Antibody variants against a helix-turn-helix regulator

The target is a helix-turn-helix transcriptional regulator from Oxalobacteraceae.

Target sequence: MTPFSAFLHDFCRSRGMRQKEFASHIGVDPSYLSAIINGRKNSLGNSIAERIEERFTLSEEEKLRLRTAIKFSKMRHQIPAHANPEEYELVCRIMDSLGKLKAAQIKIMNEALKL

Starting antibody Fv, numbered sequentially along each chain: VH: EVQLVESGGGLVQPGGSLRLSCAASGFTFSYSEMNWVRQAPGKGLEWVGEIIPKAFGSTTHYAESVKGRFTISRDDSKNSLYLQMNSLKTEDTAVYYCARLVYVDSDLDDTDANKDPWGQGTTVTVSS VL: DIVMTQTPLSLSVTPGQPASISCKSSQSLLTDNGYNLLNWVLQKPGQSPQRLIYEASNRDSGVPDRFSGSGSGTDFTLKISRVEAEDVGVYYCMQLYDLPTFGQGTKLEIK

This is the structural model for those sequences.
Amino acid sequence: MTPFSAFLHDFCRSRGMRQKEFASHIGVDPSYLSAIINGRKNSLGNSIAERIEERFTLSEEEKLRLRTAIKFSKMRHQIPAHANPEEYELVCRIMDSLGKLKAAQIKIMNEALKL
Amino acid sequence: EVQLVESGGGLVQPGGSLRLSCAASGFTFSYSEMNWVRQAPGKGLEWVGEIIPKAFGSTTHYAESVKGRFTISRDDSKNSLYLQMNSLKTEDTAVYYCARLVYVDSDLDDTDANKDPWGQGTTVTVSS
Amino acid sequence: DIVMTQTPLSLSVTPGQPASISCKSSQSLLTDNGYNLLNWVLQKPGQSPQRLIYEASNRDSGVPDRFSGSGSGTDFTLKISRVEAEDVGVYYCMQLYDLPTFGQGTKLEIK
Repeated sequence: MTPFSAFLHDFCRSRGMRQKEFASHIGVDPSYLSAIINGRKNSLGNSIAERIEERFTLSEEEKLRLRTAIKFSKMRHQIPAHANPEEYELVCRIMDSLGKLKAAQIKIMNEALKL
Repeated sequence: EVQLVESGGGLVQPGGSLRLSCAASGFTFSYSEMNWVRQAPGKGLEWVGEIIPKAFGSTTHYAESVKGRFTISRDDSKNSLYLQMNSLKTEDTAVYYCARLVYVDSDLDDTDANKDPWGQGTTVTVSS
Repeated sequence: DIVMTQTPLSLSVTPGQPASISCKSSQSLLTDNGYNLLNWVLQKPGQSPQRLIYEASNRDSGVPDRFSGSGSGTDFTLKISRVEAEDVGVYYCMQLYDLPTFGQGTKLEIK
């Protein structure tokens, strides 16, 4: 489940709204929205974030969570050209571990990045 | 009734330009991903490109054979899809269809948006 | 681009006999959610294409039950249990896993 799919699930639940109703509010076919949510298509960017913010009144917490969810739901990331060999190895080890990480491991990794 | 009607085909010389239109009716056009598909004489179907729903920014994607030469656009206020074709080649000779190529989810209640309509096609001939 | 390869490219069938069309993709069409993003499309003579089967095995509304789709991943099959005269046309497999691509088509004719 992408971060955007998780955001959308939580948002719809908090507003007592079905995903079909959400699709109508933002102006998209339910089948296309379902494809996005289920990972069969990824067209996420600033446009959908702006549309959601336009069609709903979001709290500041909801706005931040929305933008963060879209940022981390992109299917591809390039390793920057200035990354060193150790950073390449770290990214590859993390990629190999996805789907197998424990919640505590994820938390530790995120906290380590704040140092 | 859902309808897609293409127009704007014709005869054009290599290197020329042509603009195709597709008029949509019977569904909420701005909600839909739209596609162009072509068929050269006596050949199979070839996907040309897509434009995604307005809510996702109406971005476009193209087959490699047409990238840089063709531009898809939409005017949601007129329920219209367009294909601007530049630098035309003889291999672009085809019948051009507009279509919805819907990703169907078996867990959803189907609507008219879950149908996969194609237009009747418009013929483009690129010849000297 | 995902390459779709159909076999045979032409098929001549006696009415009432079965027909089978194979479609192979250059990479898996199976999503993480378990959907095979493979459609079968029929173009009857002089007509626009129309979808017969979606997600490898689901018949569209109004498609006779003599049509069935099967397969997963990279290998897919369309079967017609008893071919009728109205089944004449060109059959295409098409993938929606990435940017759409079609097989070459299989022309079905009646002997």

Every structure and outcome here is a computational prediction, and none comes from an assay.

Problem: What happens when the starting design takes the heavy swaps A55N and F56Y?

Solution: Predicted affinity is far lower. In the parent sequence, meaning the best design so far, heavy Ala55 brushes the target around Val28 and Ile48, while heavy Phe56 rests against target Val28, Tyr32, Ile36, Ser43 and Ile48. Polar groups may suit this largely hydrophobic patch poorly, but the variant has no reliable pose, and neither swap can be blamed alone.

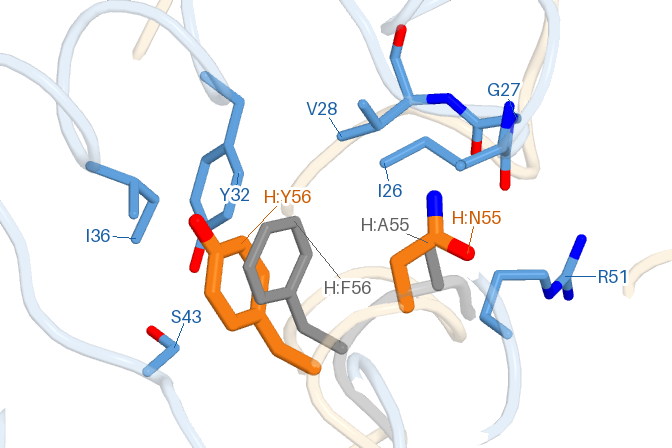
Heavy A55N and F56Y are overlaid on the parent pose near target Val28, Tyr32, Ile36 and Arg51, with old side chains gray, new ones orange and target residues blue. Dashes in these pictures mark polar contacts in a single prediction; the text goes by what most predictions agree on, which may be fewer bonds.

Problem: How does heavy E50Q fare together with heavy A55W?

Solution: The pair is expected to hurt greatly. Heavy Glu50 forms a salt bridge with target Lys41, which neutral glutamine cannot keep, and tryptophan is much bulkier than alanine. Lost charge or crowding could be responsible, though the variant cannot be placed with confidence.

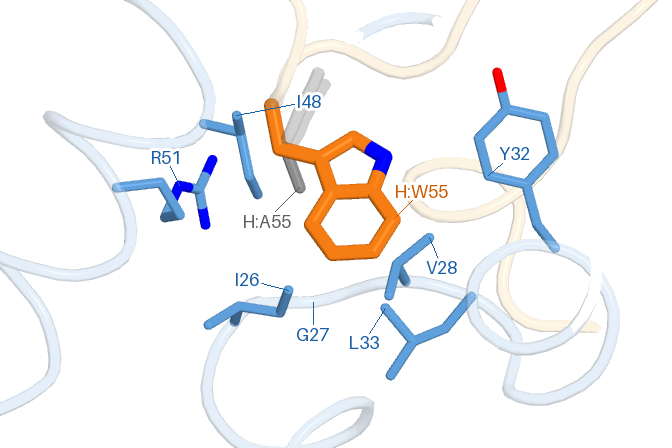
Heavy A55W is laid onto the parent pose beside target Ile26, Val28, Tyr32, Ile48 and Arg51.

Problem: What about heavy A55G with heavy A113S?

Solution: Predicted affinity is much lower, and no dependable pose emerges. Glycine removes the methyl group of heavy Ala55 and may loosen its loop. Serine adds a hydroxyl where heavy Ala113 only grazes target Ser31, so it could also contribute.

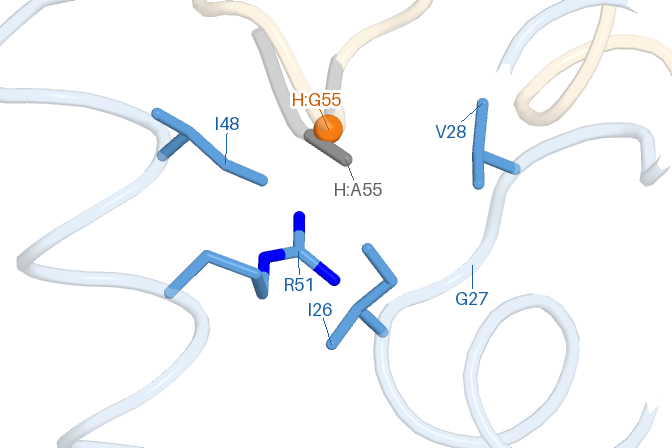
Heavy A55G is superimposed on the parent pose near target Val28, Ile48 and Arg51.

Problem: Do heavy A55L and N114E help or hurt?

Solution: They are expected to hurt badly. Leucine may crowd the target near Val28 and Ile48, and glutamate puts a charge where heavy Asn114 skims target Ser31. Without a trustworthy pose, both explanations remain conjecture.

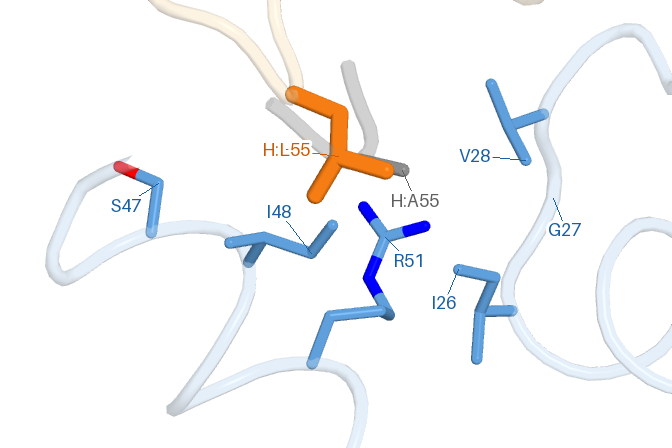
Heavy A55L appears with target Ile26, Val28, Ser47, Ile48 and Arg51.

Problem: What follows from combining heavy S32G and G57S?

Solution: This variant has far lower predicted affinity. Glycine lacks the hydroxyl with which heavy Ser32 can hydrogen-bond to target Asp29, and heavy Gly57 gains a side chain close to target Ser47. Either might matter, but the new contacts are too uncertain to read. The starting design remains the parent sequence.

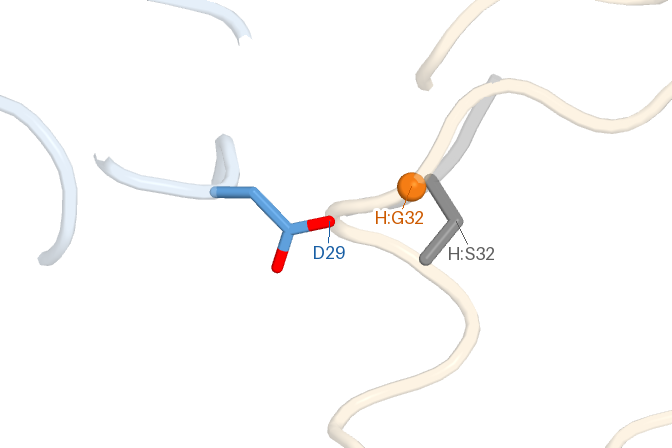
Heavy S32G is shown beside target Asp29.

Problem: What does heavy V104D do on its own?

Solution: Predicted affinity is higher. Heavy Val104, in the third heavy-chain binding loop, makes only glancing contact with target Arg40, whereas aspartate hydrogen-bonds to target Ser34. An acid plausibly suits this polar, positively charged neighborhood better than valine does. The variant becomes the parent sequence.

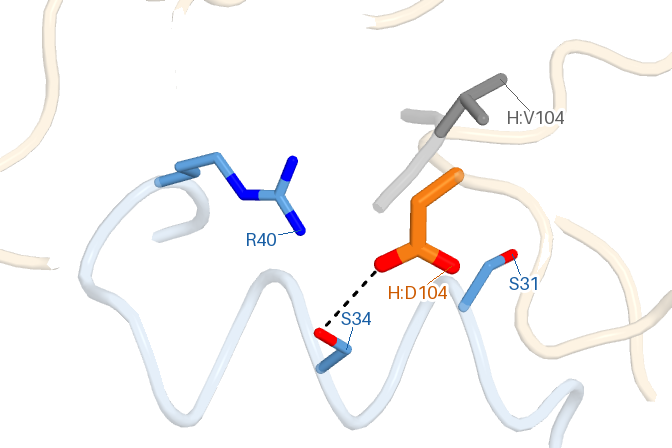
Heavy V104D is drawn with target Ser31, Ser34 and Arg40.

Problem: How does this parent sequence respond to heavy G57A?

Solution: The swap is expected to hurt and is dropped. Heavy Gly57 lightly touches target Ser47, while alanine holds no steady contact. So small a loss explains little, though the loop may need a backbone shape that glycine adopts more easily.

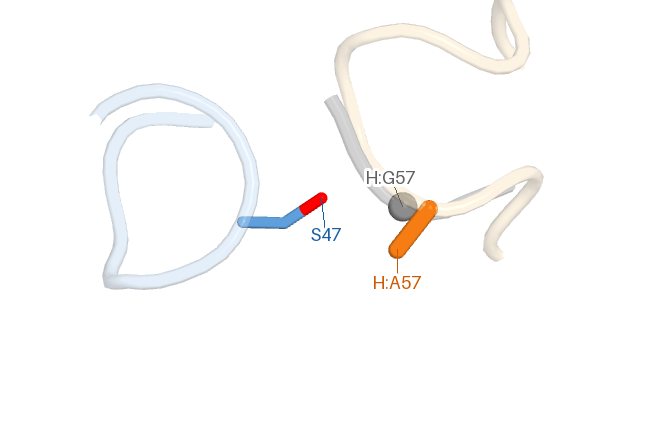
Heavy G57A is shown with target Ser47.

Problem: Where do heavy I52A and K54E take the design?

Solution: Together they are expected to help. At heavy 52, packing against target Tyr32 dwindles to a light touch. Heavy Lys54 sits near the like-charged target Arg51, and glutamate makes a salt bridge there instead. Elsewhere, heavy Ser106 settles against target Pro30 and Ser31. Charge matching is an appealing explanation, although neither swap is tested alone. Both enter the parent sequence.

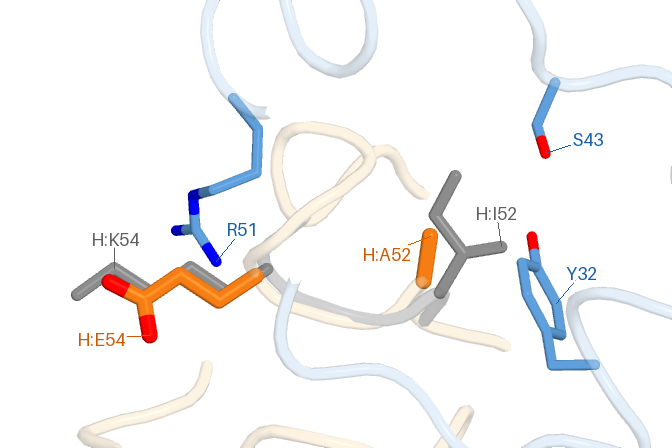
Heavy I52A and K54E appear with target Tyr32, Ser43 and Arg51.

Problem: What is the effect of heavy P53D plus heavy A55L?

Solution: Predicted affinity falls steeply, and the variant finds no convincing pose. In the parent sequence, heavy Pro53 lies against target Val28 and Tyr32. Heavy Ala55 now packs against target Arg51 and shares a backbone hydrogen bond with target Ile48. Added charge or bulk could disturb this close fit.

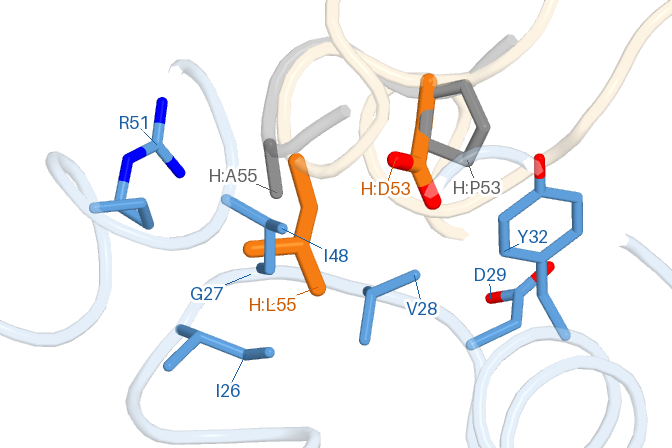
Heavy P53D and A55L are overlaid on the parent pose near target Val28, Tyr32, Ile48 and Arg51.

Problem: How do heavy P53N and S106D compare with the parent sequence?

Solution: Their predicted affinity is far lower. Heavy Asn53 keeps target Val28 but loses Tyr32, heavy 106 leaves target Pro30 and Ser31, and heavy Tyr103 parts from target Ala35 and Lys41. New contacts appear, including salt bridges from heavy Arg100 to target Asp29 and from light Asp98 to target Arg76. The interface seems to rearrange without making up for its losses.

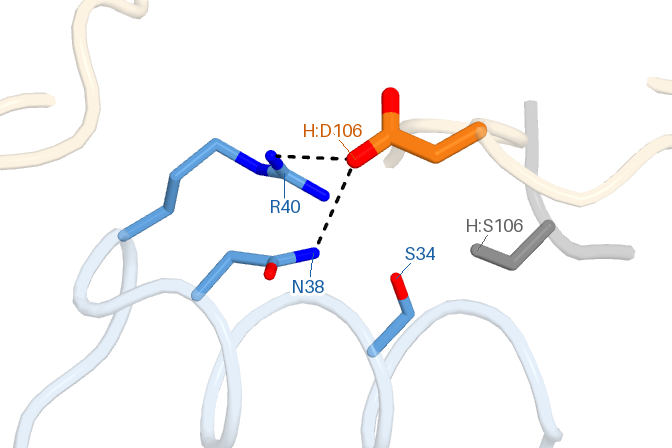
Heavy S106D is shown near target Ser34, Asn38 and Arg40, with the old binder laid onto the new pose.

Problem: What comes of pairing heavy F29L with light L96R?

Solution: Predicted affinity is higher, and both swaps join the parent sequence. Heavy 29 has no steady target contact before or after, and light 96 loses its faint touch on target Arg40. Light Glu55 now packs against that arginine, while hydrogen bonds from heavy Asp104 to target Ser34 and from light Asn33 to target Asn38 are lost. These contacts do not clearly explain the gain.

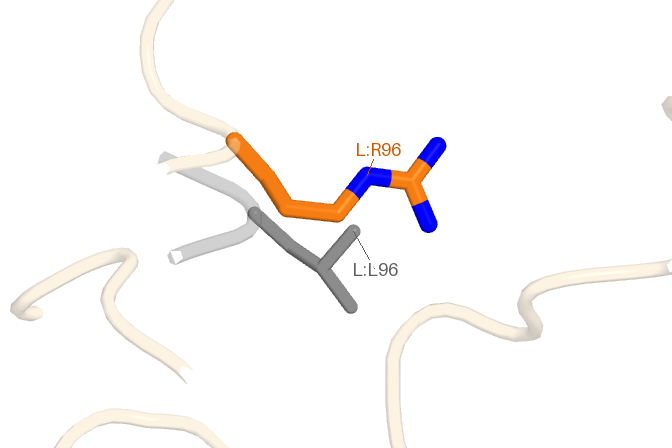
Light L96R is shown with no target residue close enough to draw.

Problem: Does heavy D109Y change the prediction?

Solution: Predicted affinity is essentially unchanged. Heavy Asp109 just reaches target Lys20, whereas tyrosine leans on target Ser31, which also gains a hydrogen bond from heavy Asp104. The added contacts bring no apparent net benefit, so the parent sequence stays.

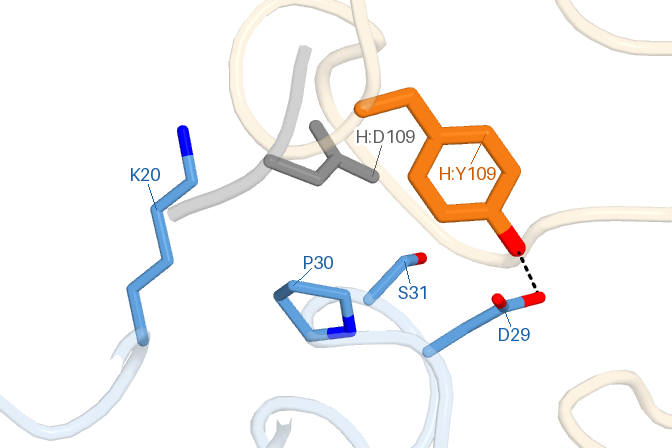
Heavy D109Y is drawn with target Lys20, Asp29, Pro30 and Ser31.

Problem: What does heavy P53S do alone?

Solution: It is expected to hurt severely. Proline's packing against target Val28 and Tyr32 gives way to a marginal contact with Val28. Serine probably supplies neither the nonpolar surface nor the backbone restraint of the ring.

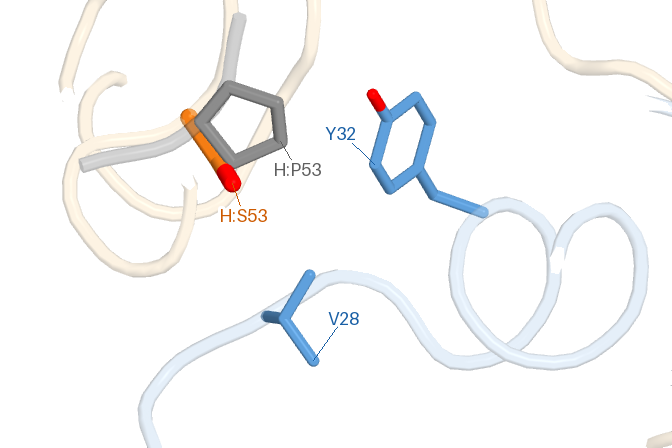
Heavy P53S appears beside target Val28 and Tyr32.

Problem: And what about heavy P53N alone?

Solution: Predicted affinity is again far lower. Asparagine meets both target Val28 and Tyr32, as proline does, so lost partners cannot explain the drop. Taken with the serine result, this suggests that proline's particular shape or rigidity matters.

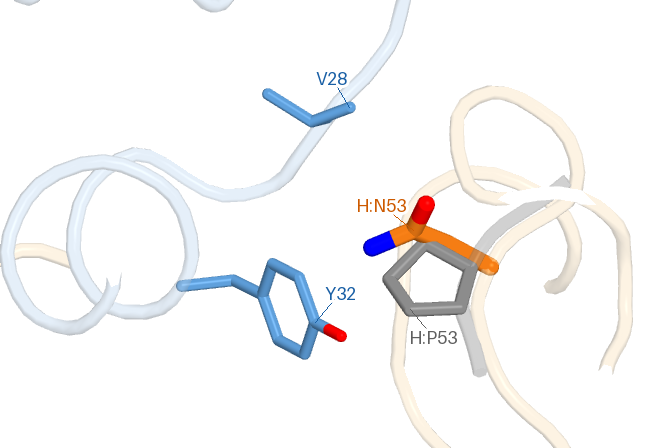
Heavy P53N appears beside target Val28 and Tyr32.

The best design overall carries heavy F29L, I52A, K54E and V104D with light L96R. Its predicted affinity is far higher than that of the start, and its interface is modelled with moderate confidence.

Final sequence: VH: EVQLVESGGGLVQPGGSLRLSCAASGFTLSYSEMNWVRQAPGKGLEWVGEIAPEAFGSTTHYAESVKGRFTISRDDSKNSLYLQMNSLKTEDTAVYYCARLVYDDSDLDDTDANKDPWGQGTTVTVSS VL: DIVMTQTPLSLSVTPGQPASISCKSSQSLLTDNGYNLLNWVLQKPGQSPQRLIYEASNRDSGVPDRFSGSGSGTDFTLKISRVEAEDVGVYYCMQRYDLPTFGQGTKLEIK

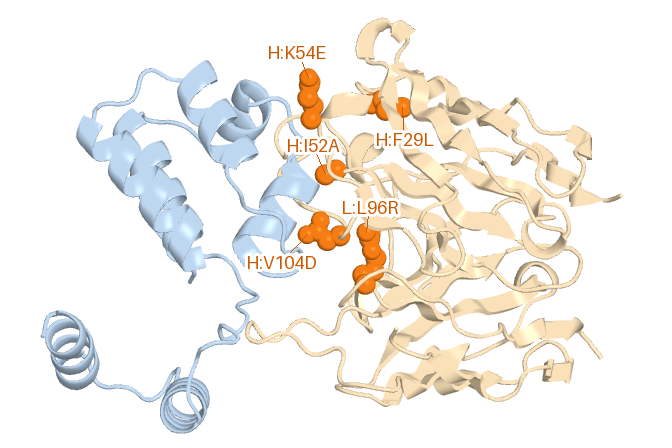
The whole final complex shows the target in pale blue and the binder in pale orange, with side chains that differ from the start as orange spheres.

Against the target's hydrophobic patch around Val28, Tyr32 and Ile48, the predictions favor proline at heavy 53, a small alanine at heavy 55 and an aromatic phenylalanine at heavy 56, with glycine kept at heavy 57. Single swaps support the proline and glycine, while the case for the other two rests on contacts and paired swaps.

Opposite the target's basic residues, the predictions favor acids: heavy Glu33 and Glu50 for Lys41, heavy Glu54 for Arg51, and heavy Asp104 and light Glu55 for Arg40. Heavy Tyr103 adds aromatic packing against target Lys41, as light Tyr35 does against target Arg40, while heavy Ser32 and the backbone of heavy Tyr31 hydrogen-bond to target Asp29. The changes to avoid are replacing heavy Pro53 or Gly57 and, less certainly, resizing heavy Ala55, making heavy Phe56 more polar, or facing target Arg51 with a positive charge.